# Mutating a minibinder against a type III secretion chaperone

The target is a CesD/SycD/LcrH family type III secretion system chaperone from Stenotrophomonas.

Target sequence: MVEALLESLRSGVTLRELKGVDDTTMEAVYAYAHQFYVNGQLDEAEKFFRFLYMFDFHNGDYVFGLASVYQLKKDYQKAIDLYAVAYALVRQDERPLFHAGQCHLALGRRGMARGCFEDVLSRCRDEEMADRARTYLELIAEGAPKDAFDSTAAE

Starting minibinder: MDIDELLKELESDDDNDEEIKEKKKQMKQIYSVLQELVEIFGDDDDDDDDEIAELAEDLAEILLKFYKFQKRAAKKK

Co-folded model of the target and the binder:
């Protein structure tokens, strides 16, 4: 049984595919995870996103959701690691890179954050995200204190 | 509480509301998957397998608690 999971990981076949869990069931679990997330029930959301990611590690939305939960829980290093996975999985989605930049800022890693936001600007087609990344880069260049970044996430 | 007990508690709820019936059907589909995880990873000999089985049991408990909360909130309308 554990051997089947290990073989799945090595072959690239997900546990969802191995057990035949259909789209309807996965979508229902995702809806619960998302509802807990928007309700601010982060411990519950974490558990549901961990389940989703365990079952389908190829789905970038699941790992992105899990990373987002860790970012809101202020577990910034876990969030960064998972955003990196999400970024590798999904073409032309710069959201994970942008949020990793925010996490680096929260950890005081201005050089790493600058790299993230510069990469967002070079690739992103979404003007709203590009404007946000540009704002972060301006604040970094001005040497803005850490609290200038803490109040901008919700806007 | 194990998932069999949670499922029995869910099924003992005799509500004829069509929206509630649909949520119960959805939860039973999820519970089926969670029960299979416990059967696969609930082996007593391996501590790492306990984390997966514990996650499945936690999800089942959370789903039932949330179902009861939503049902109570819906009746206030």

Every structure and binding outcome here comes from prediction, and none has been measured.

1. The starting design, our first template, receives V33I, E36R and L59P. In the binder's second helix, Val33 touches target Val21, Phe51 and Phe55, and Glu36 forms a salt bridge with target Lys19. Leu59, in its third helix, meets target Lys47, Phe48 and Phe51. The prediction flags these mutations for a large possible affinity loss. No reliable complex emerges. Proline probably disrupts the helix, and arginine may repel Lys19.

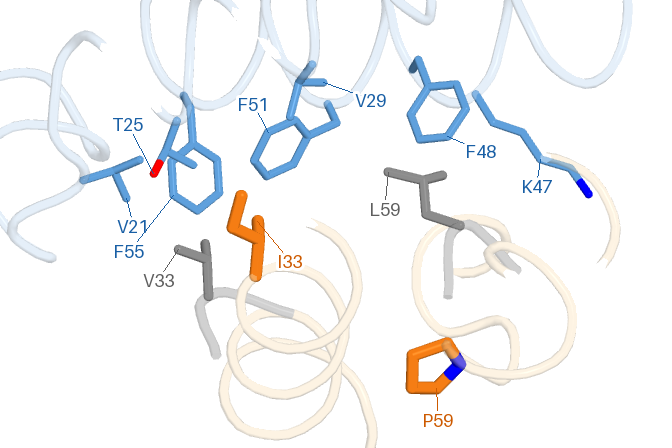
V33I and L59P near target Val21, Phe48, Phe51 and Phe55, with old side chains gray, new ones orange and target residues blue. Each close-up shows one of several predicted models, with close polar atoms joined by dashes; only those that persist from model to model count as bonds in the text.

2. This variant combines Q29Y, L37F and I40V in the second helix. Gln29 grazes target Thr25, Leu37 rests on target Phe51 and Phe55, and Ile40 meets target Met1. The binder with these mutations is predicted to underperform the template. Tyr29 settles against Thr25, Phe37 adds target Met54, and Val40 shifts to target Lys19. However, binder Glu36 loses its salt bridge and binder Leu55 leaves target Arg50 and Phe51, so the added bulk may displace neighboring side chains.

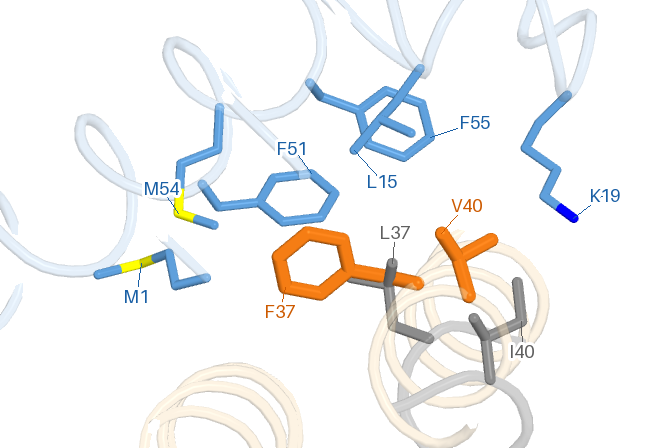
L37F and I40V with target Met1, Lys19, Phe51, Met54 and Phe55.

3. F41Y and L55A alter one residue in each of these helices. Phe41 contacts target Leu5, while Leu55 lies across target Lys47, Arg50 and Phe51. Predicted binding under this pair is severely impaired. Tyr41 reaches target Met1 and hydrogen-bonds to target Lys19, but Ala55 makes no lasting contact and the binder's Glu36 salt bridge disappears. Alanine is probably too short to cover the surface that leucine buries.

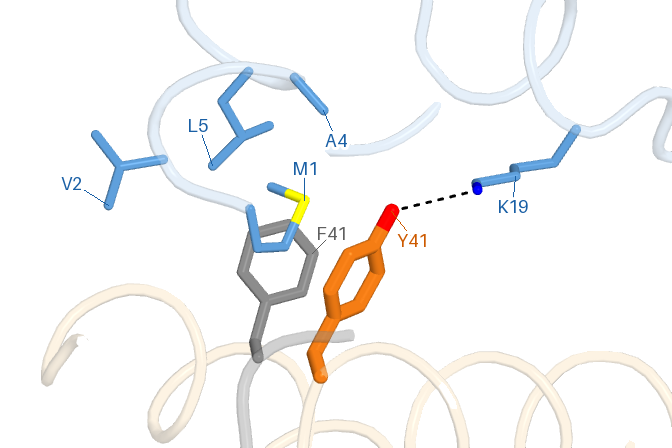
F41Y with target Met1, Leu5 and Lys19.

4. Next come Q29A and F66K. Gln29 only brushes target Thr25, and Phe66, in the third helix, sits against target Tyr32, Gln35 and Phe36. The model flags a possible steep drop in affinity. Ala29 remains marginal, and Lys66 keeps the aromatic partners but loses Gln35. A positive charge may be poorly accommodated beside these rings.

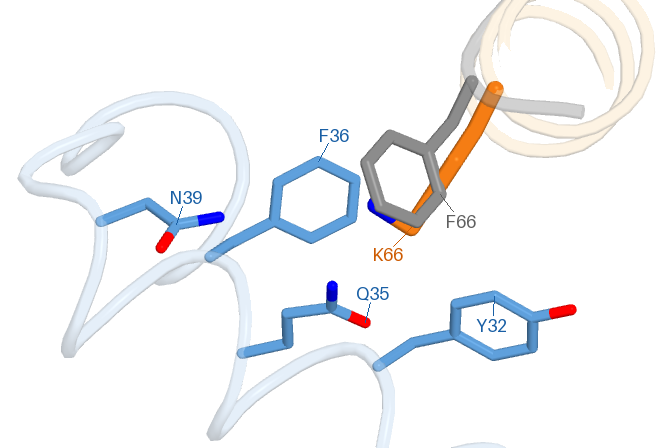
F66K with target Tyr32, Gln35 and Phe36.

5. Here the mutations are E36D, D49N and L59E. Glu36 pairs with target Lys19, loop residue Asp49 skims target Val2, and Leu59 contacts target Lys47, Phe48 and Phe51. This binder is expected to fall short of the template. The shorter Asp36 touches Lys19 without a salt bridge, and Asn49 has no stable partner. Glu59 keeps leucine's neighbors, but burying a carboxylate against phenylalanines is likely costly.

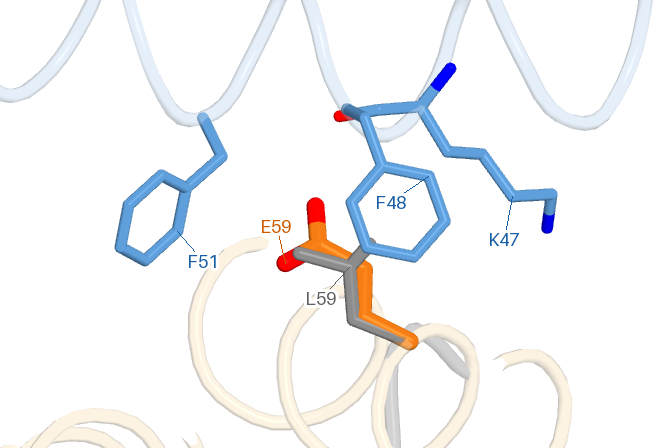
L59E with target Lys47, Phe48 and Phe51.

6. I30V and I40E both fall in the second helix, where Ile30 touches target Val29 and Tyr32, and Ile40 touches target Met1. Modelled binding is much weaker with this pair. Val30 retains its partners and adds target Ala28, and Glu40 forms a salt bridge with target Lys19, while binder Val33 loses target Phe55. The new ion pair may not repay the lost hydrophobic burial.

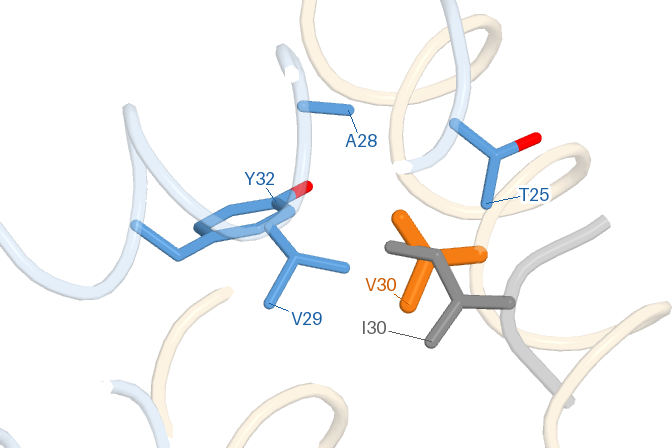
I30V with target Ala28, Val29 and Tyr32.

7. L55E and I62F change the third helix. Leu55 covers target Lys47, Arg50 and Phe51, and Ile62 fits against target Phe36, Glu44 and Phe48. The prediction flags a possible loss of affinity. Glu55 trades leucine's packing for a salt bridge to Arg50, and Phe62 misses Phe48. Binder Gln26 also loses its hydrogen bond to target Tyr32, suggesting that the fit shifts well beyond the mutated sites.

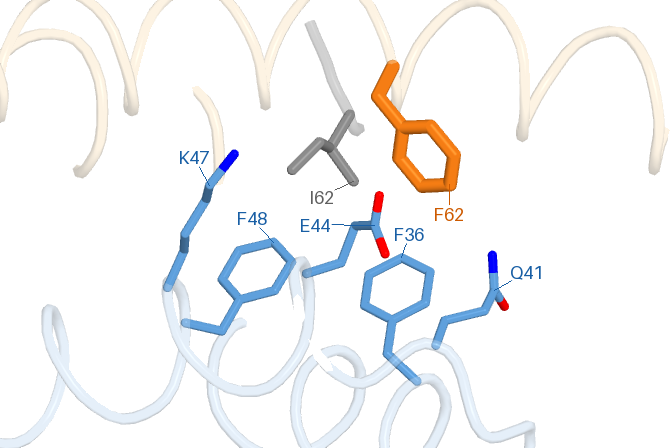
I62F with target Phe36, Glu44 and Phe48.

8. V33L, L37M and I62V exchange one hydrophobic residue for another. Val33 and Leu37 share target Phe51 and Phe55, Val33 also meets target Val21, and Ile62 contacts target Phe36, Glu44 and Phe48. The resulting binder is computed to trail the template by a wide margin. All three replacements keep the same partners, so the contacts do not explain the drop.

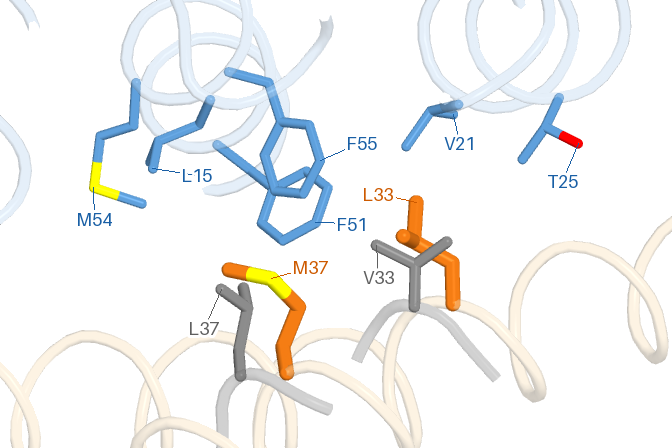
V33L and L37M with target Val21, Phe51 and Phe55.

9. This variant carries Q26H, F66L and K76A. Gln26, in the second helix, lies against target Ala28 and Tyr32, hydrogen-bonding to the latter. Phe66 meets target Tyr32, Gln35 and Phe36, while Lys76 in the tail has no regular partner. Binding is predicted to suffer greatly. The model cannot place the binder with confidence. Histidine may fail to reproduce glutamine's hydrogen bond, though the cause is unresolved.

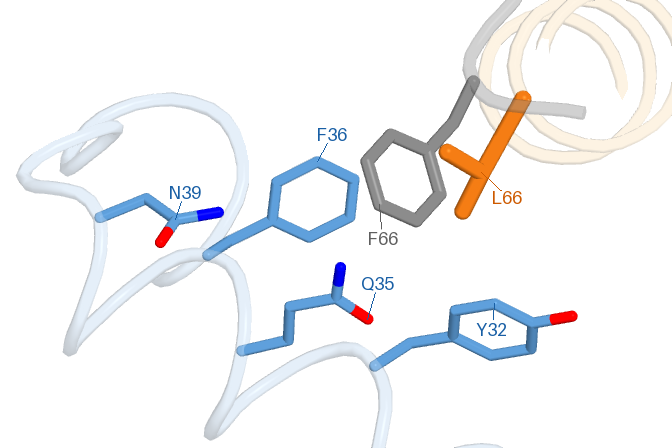
F66L with target Tyr32, Gln35 and Phe36.

10. E36Q, D49Y and F66N are tested together. Glu36 bridges to target Lys19, Asp49 grazes target Val2, and Phe66 touches target Tyr32, Gln35 and Phe36. The model flags a possible affinity gain, and this variant becomes the template. Gln36 lies against target Leu18 and Lys19 and hydrogen-bonds to the Lys19 backbone. Tyr49 reaches target Ser8, and Asn66 retains only Phe36. The backbone bond may anchor this target loop better than an exposed salt bridge, but no mutation can be credited alone.

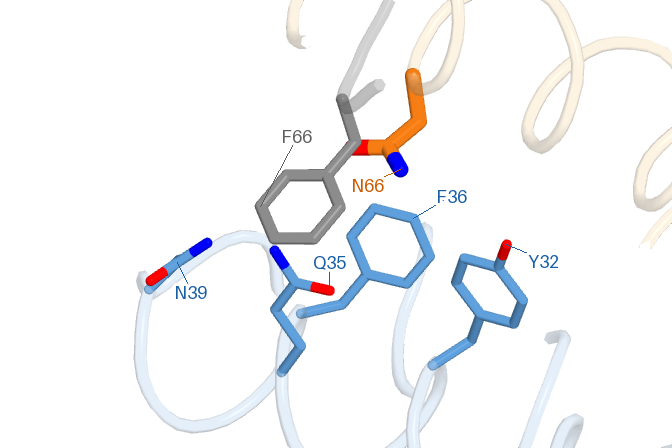
F66N with target Tyr32, Gln35 and Phe36.

11. The new template receives L63S and Q70K in its third helix. Leu63 nestles against target Tyr32 and Phe48, and Gln70 just reaches target Gln35. This binder is predicted to perform far below the template. Its placement on the target becomes uncertain. A small, polar serine would plausibly leave a gap beside the aromatic rings.

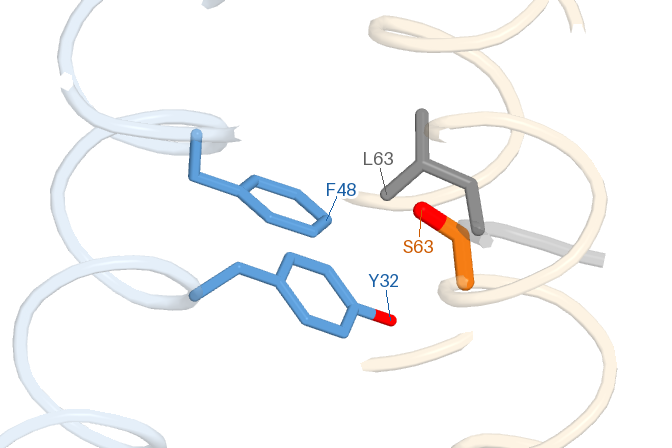
L63S with target Tyr32 and Phe48.

12. Next are Q29D, D48E and L55I. Gln29 skims target Thr25, loop residue Asp48 touches target Ala4, and Leu55 spans target Lys47, Arg50 and Phe51. Computed binding under these mutations is sharply impaired. Asp29 stays peripheral, while Glu48 and Ile55 hold no consistent contacts. Isoleucine branches closer to the backbone than leucine, so position 55 seems to need shape as well as hydrophobicity.

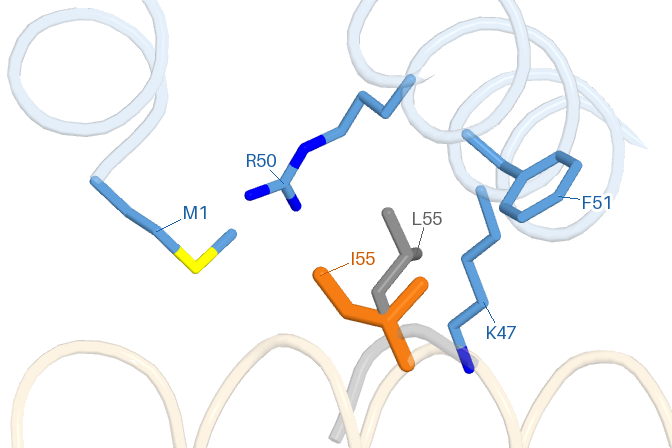
L55I with target Lys47, Arg50 and Phe51.

13. Q26R and Q29F sit about a helical turn apart. Gln26 touches target Ala28 and hydrogen-bonds to target Tyr32, while Gln29 brushes target Thr25. The prediction flags a possible major loss of affinity. No dependable binding geometry is found. The larger side chains may crowd the target helix and break the bond to Tyr32.

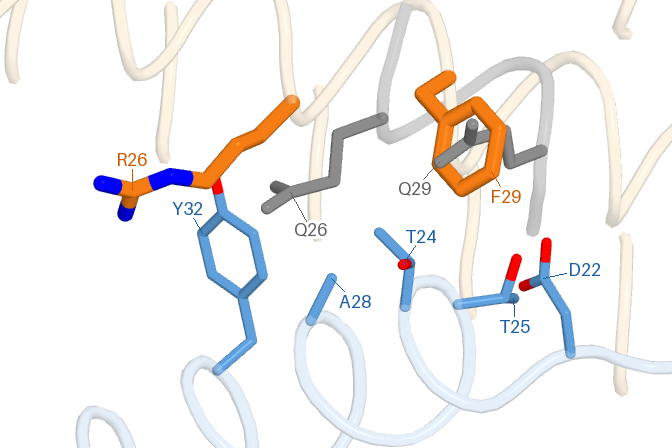
Q26R and Q29F with target Thr25, Ala28 and Tyr32.

14. This variant combines V33I, D50K and N66L. Val33 contacts target Val21 and Phe55, Asp50 in the third helix has no steady partner, and Asn66 meets target Phe36. The binder is expected to underperform the template. Ile33 adds target Thr25, Lys50 remains unengaged, and Leu66 swaps Phe36 for target Tyr32. These modest changes offer no clear explanation.

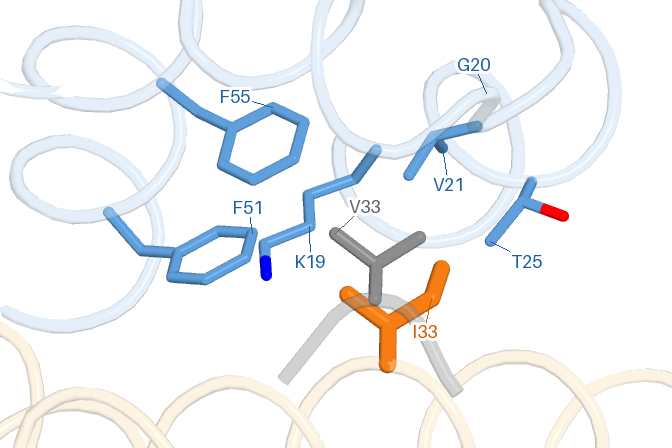
V33I with target Val21, Thr25 and Phe55.

15. Q26H, I52L and N66K are applied together. Gln26 contacts target Ala28 and hydrogen-bonds to target Tyr32. Ile52, early in the third helix, meets target Leu5 and Met54, and Asn66 touches target Phe36. Predicted binding deteriorates greatly, and no trustworthy complex forms. His26 and Lys66 each appear in an earlier weak variant, making both suspects without isolating either.

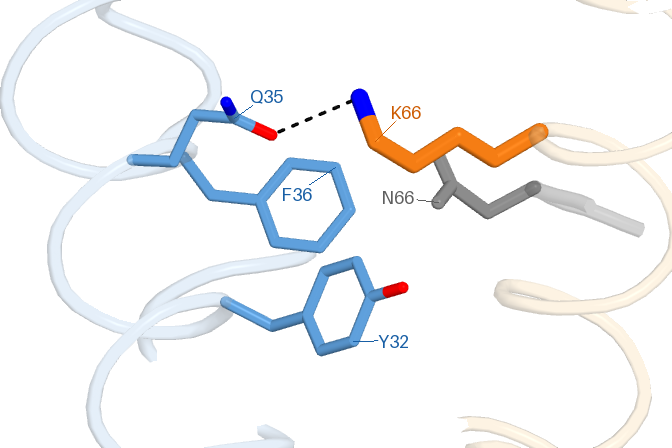
N66K with target Tyr32, Gln35 and Phe36.

16. L34E and N66R introduce charges where Leu34, in the second helix, rests on target Phe51 and Asn66 rests on target Phe36. The model flags a large possible fall in affinity. It settles on no convincing arrangement of the two proteins. Charged groups probably suit these aromatic surfaces poorly, especially if binding strips away their water.

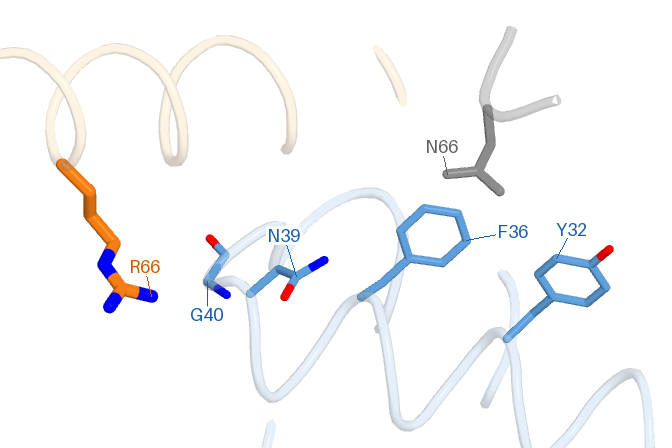
N66R, overlaid on the template's pose, with target Tyr32, Phe36 and Asn39.

17. Here the mutations are Q29L, I40T and D58T. Gln29 grazes target Thr25, Ile40 lightly touches target Thr14, Glu17 and Leu18, and Asp58 in the third helix forms a salt bridge with target Lys47. This binder is predicted to lag far behind the template. Leu29 stays marginal, Thr40 hydrogen-bonds to target Lys19, and Thr58 touches Lys47 without charge pairing. Losing that salt bridge, along with binder Gln26's bond to target Tyr32, probably outweighs the gain.

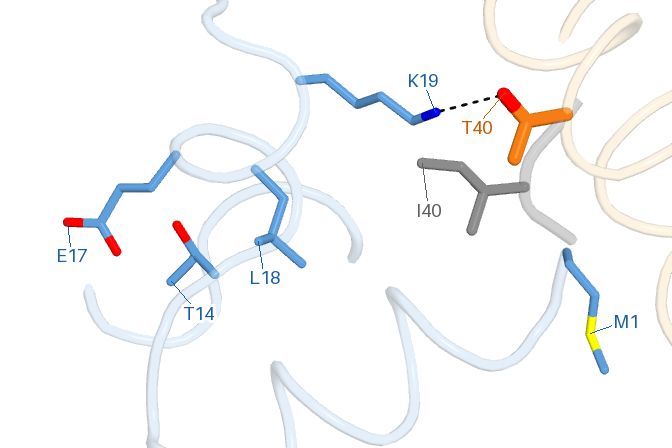
I40T with target Thr14, Glu17, Leu18 and Lys19.

18. E51W and L59M both lie in the third helix. Glu51 touches target Met1, and Leu59 contacts target Lys47, Phe48 and Phe51. Predicted binding under this pair is improved, and the variant becomes the template. Trp51 lies against target Met54, while Met59 keeps both phenylalanines and releases Lys47. Tryptophan may bury more hydrophobic surface, and flexible methionine may adapt well to the rings, although their contributions cannot be separated.

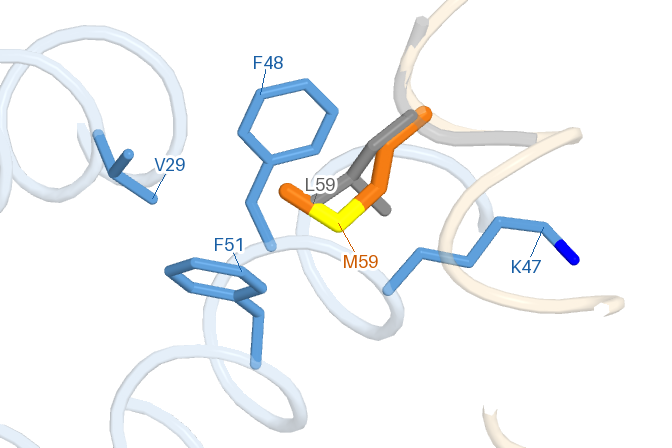
L59M with target Lys47, Phe48 and Phe51.

Variant 18 is the best design overall. It carries E36Q, D49Y, E51W, L59M and F66N, has a confidently modelled interface, and is predicted to bind far better than the starting design.

Final sequence: MDIDELLKELESDDDNDEEIKEKKKQMKQIYSVLQQLVEIFGDDDDDDYDWIAELAEDMAEILLKNYKFQKRAAKKK

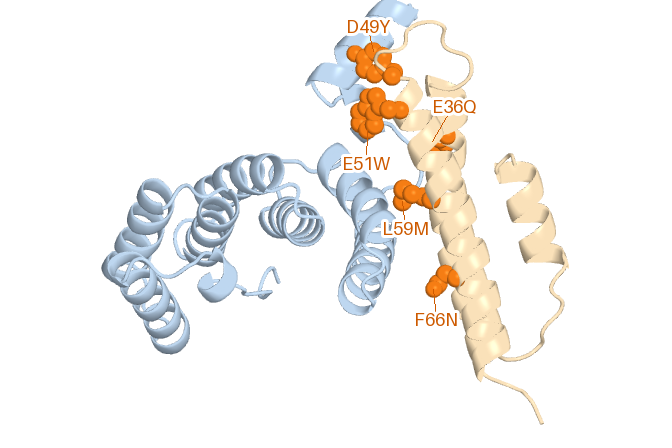
The final complex, with the target pale blue, the binder pale orange and the side chains that differ from the start as orange spheres.

The predictions favor a hydrophobic binder face over the target's Tyr32, Phe36, Phe48, Phe51, Met54 and Phe55. The binder's second helix supplies Ile30, Val33, Leu34 and Leu37, with Ile40 against target Leu18. Its third helix supplies Trp51, Ile52, Leu55, Met59, Ile62 and Leu63. Shape appears to matter, particularly at position 55, where every replacement tried loses leucine's packing.

Around this core, the favored binder residues are polar: Gln26 bonding to target Tyr32, Gln36 to the target Lys19 backbone, Asp48 pairing with target Arg10, Asp58 with target Lys47, and a neutral Asn66 beside target Phe36.

Because mutations are always tested in groups, the cautions are inferences. The predictions discourage proline within the third helix, charges at binder positions 34, 55, 59 and 66, small side chains at 55 and 63, replacing Gln26, and giving up hydrophobic packing to gain a salt bridge.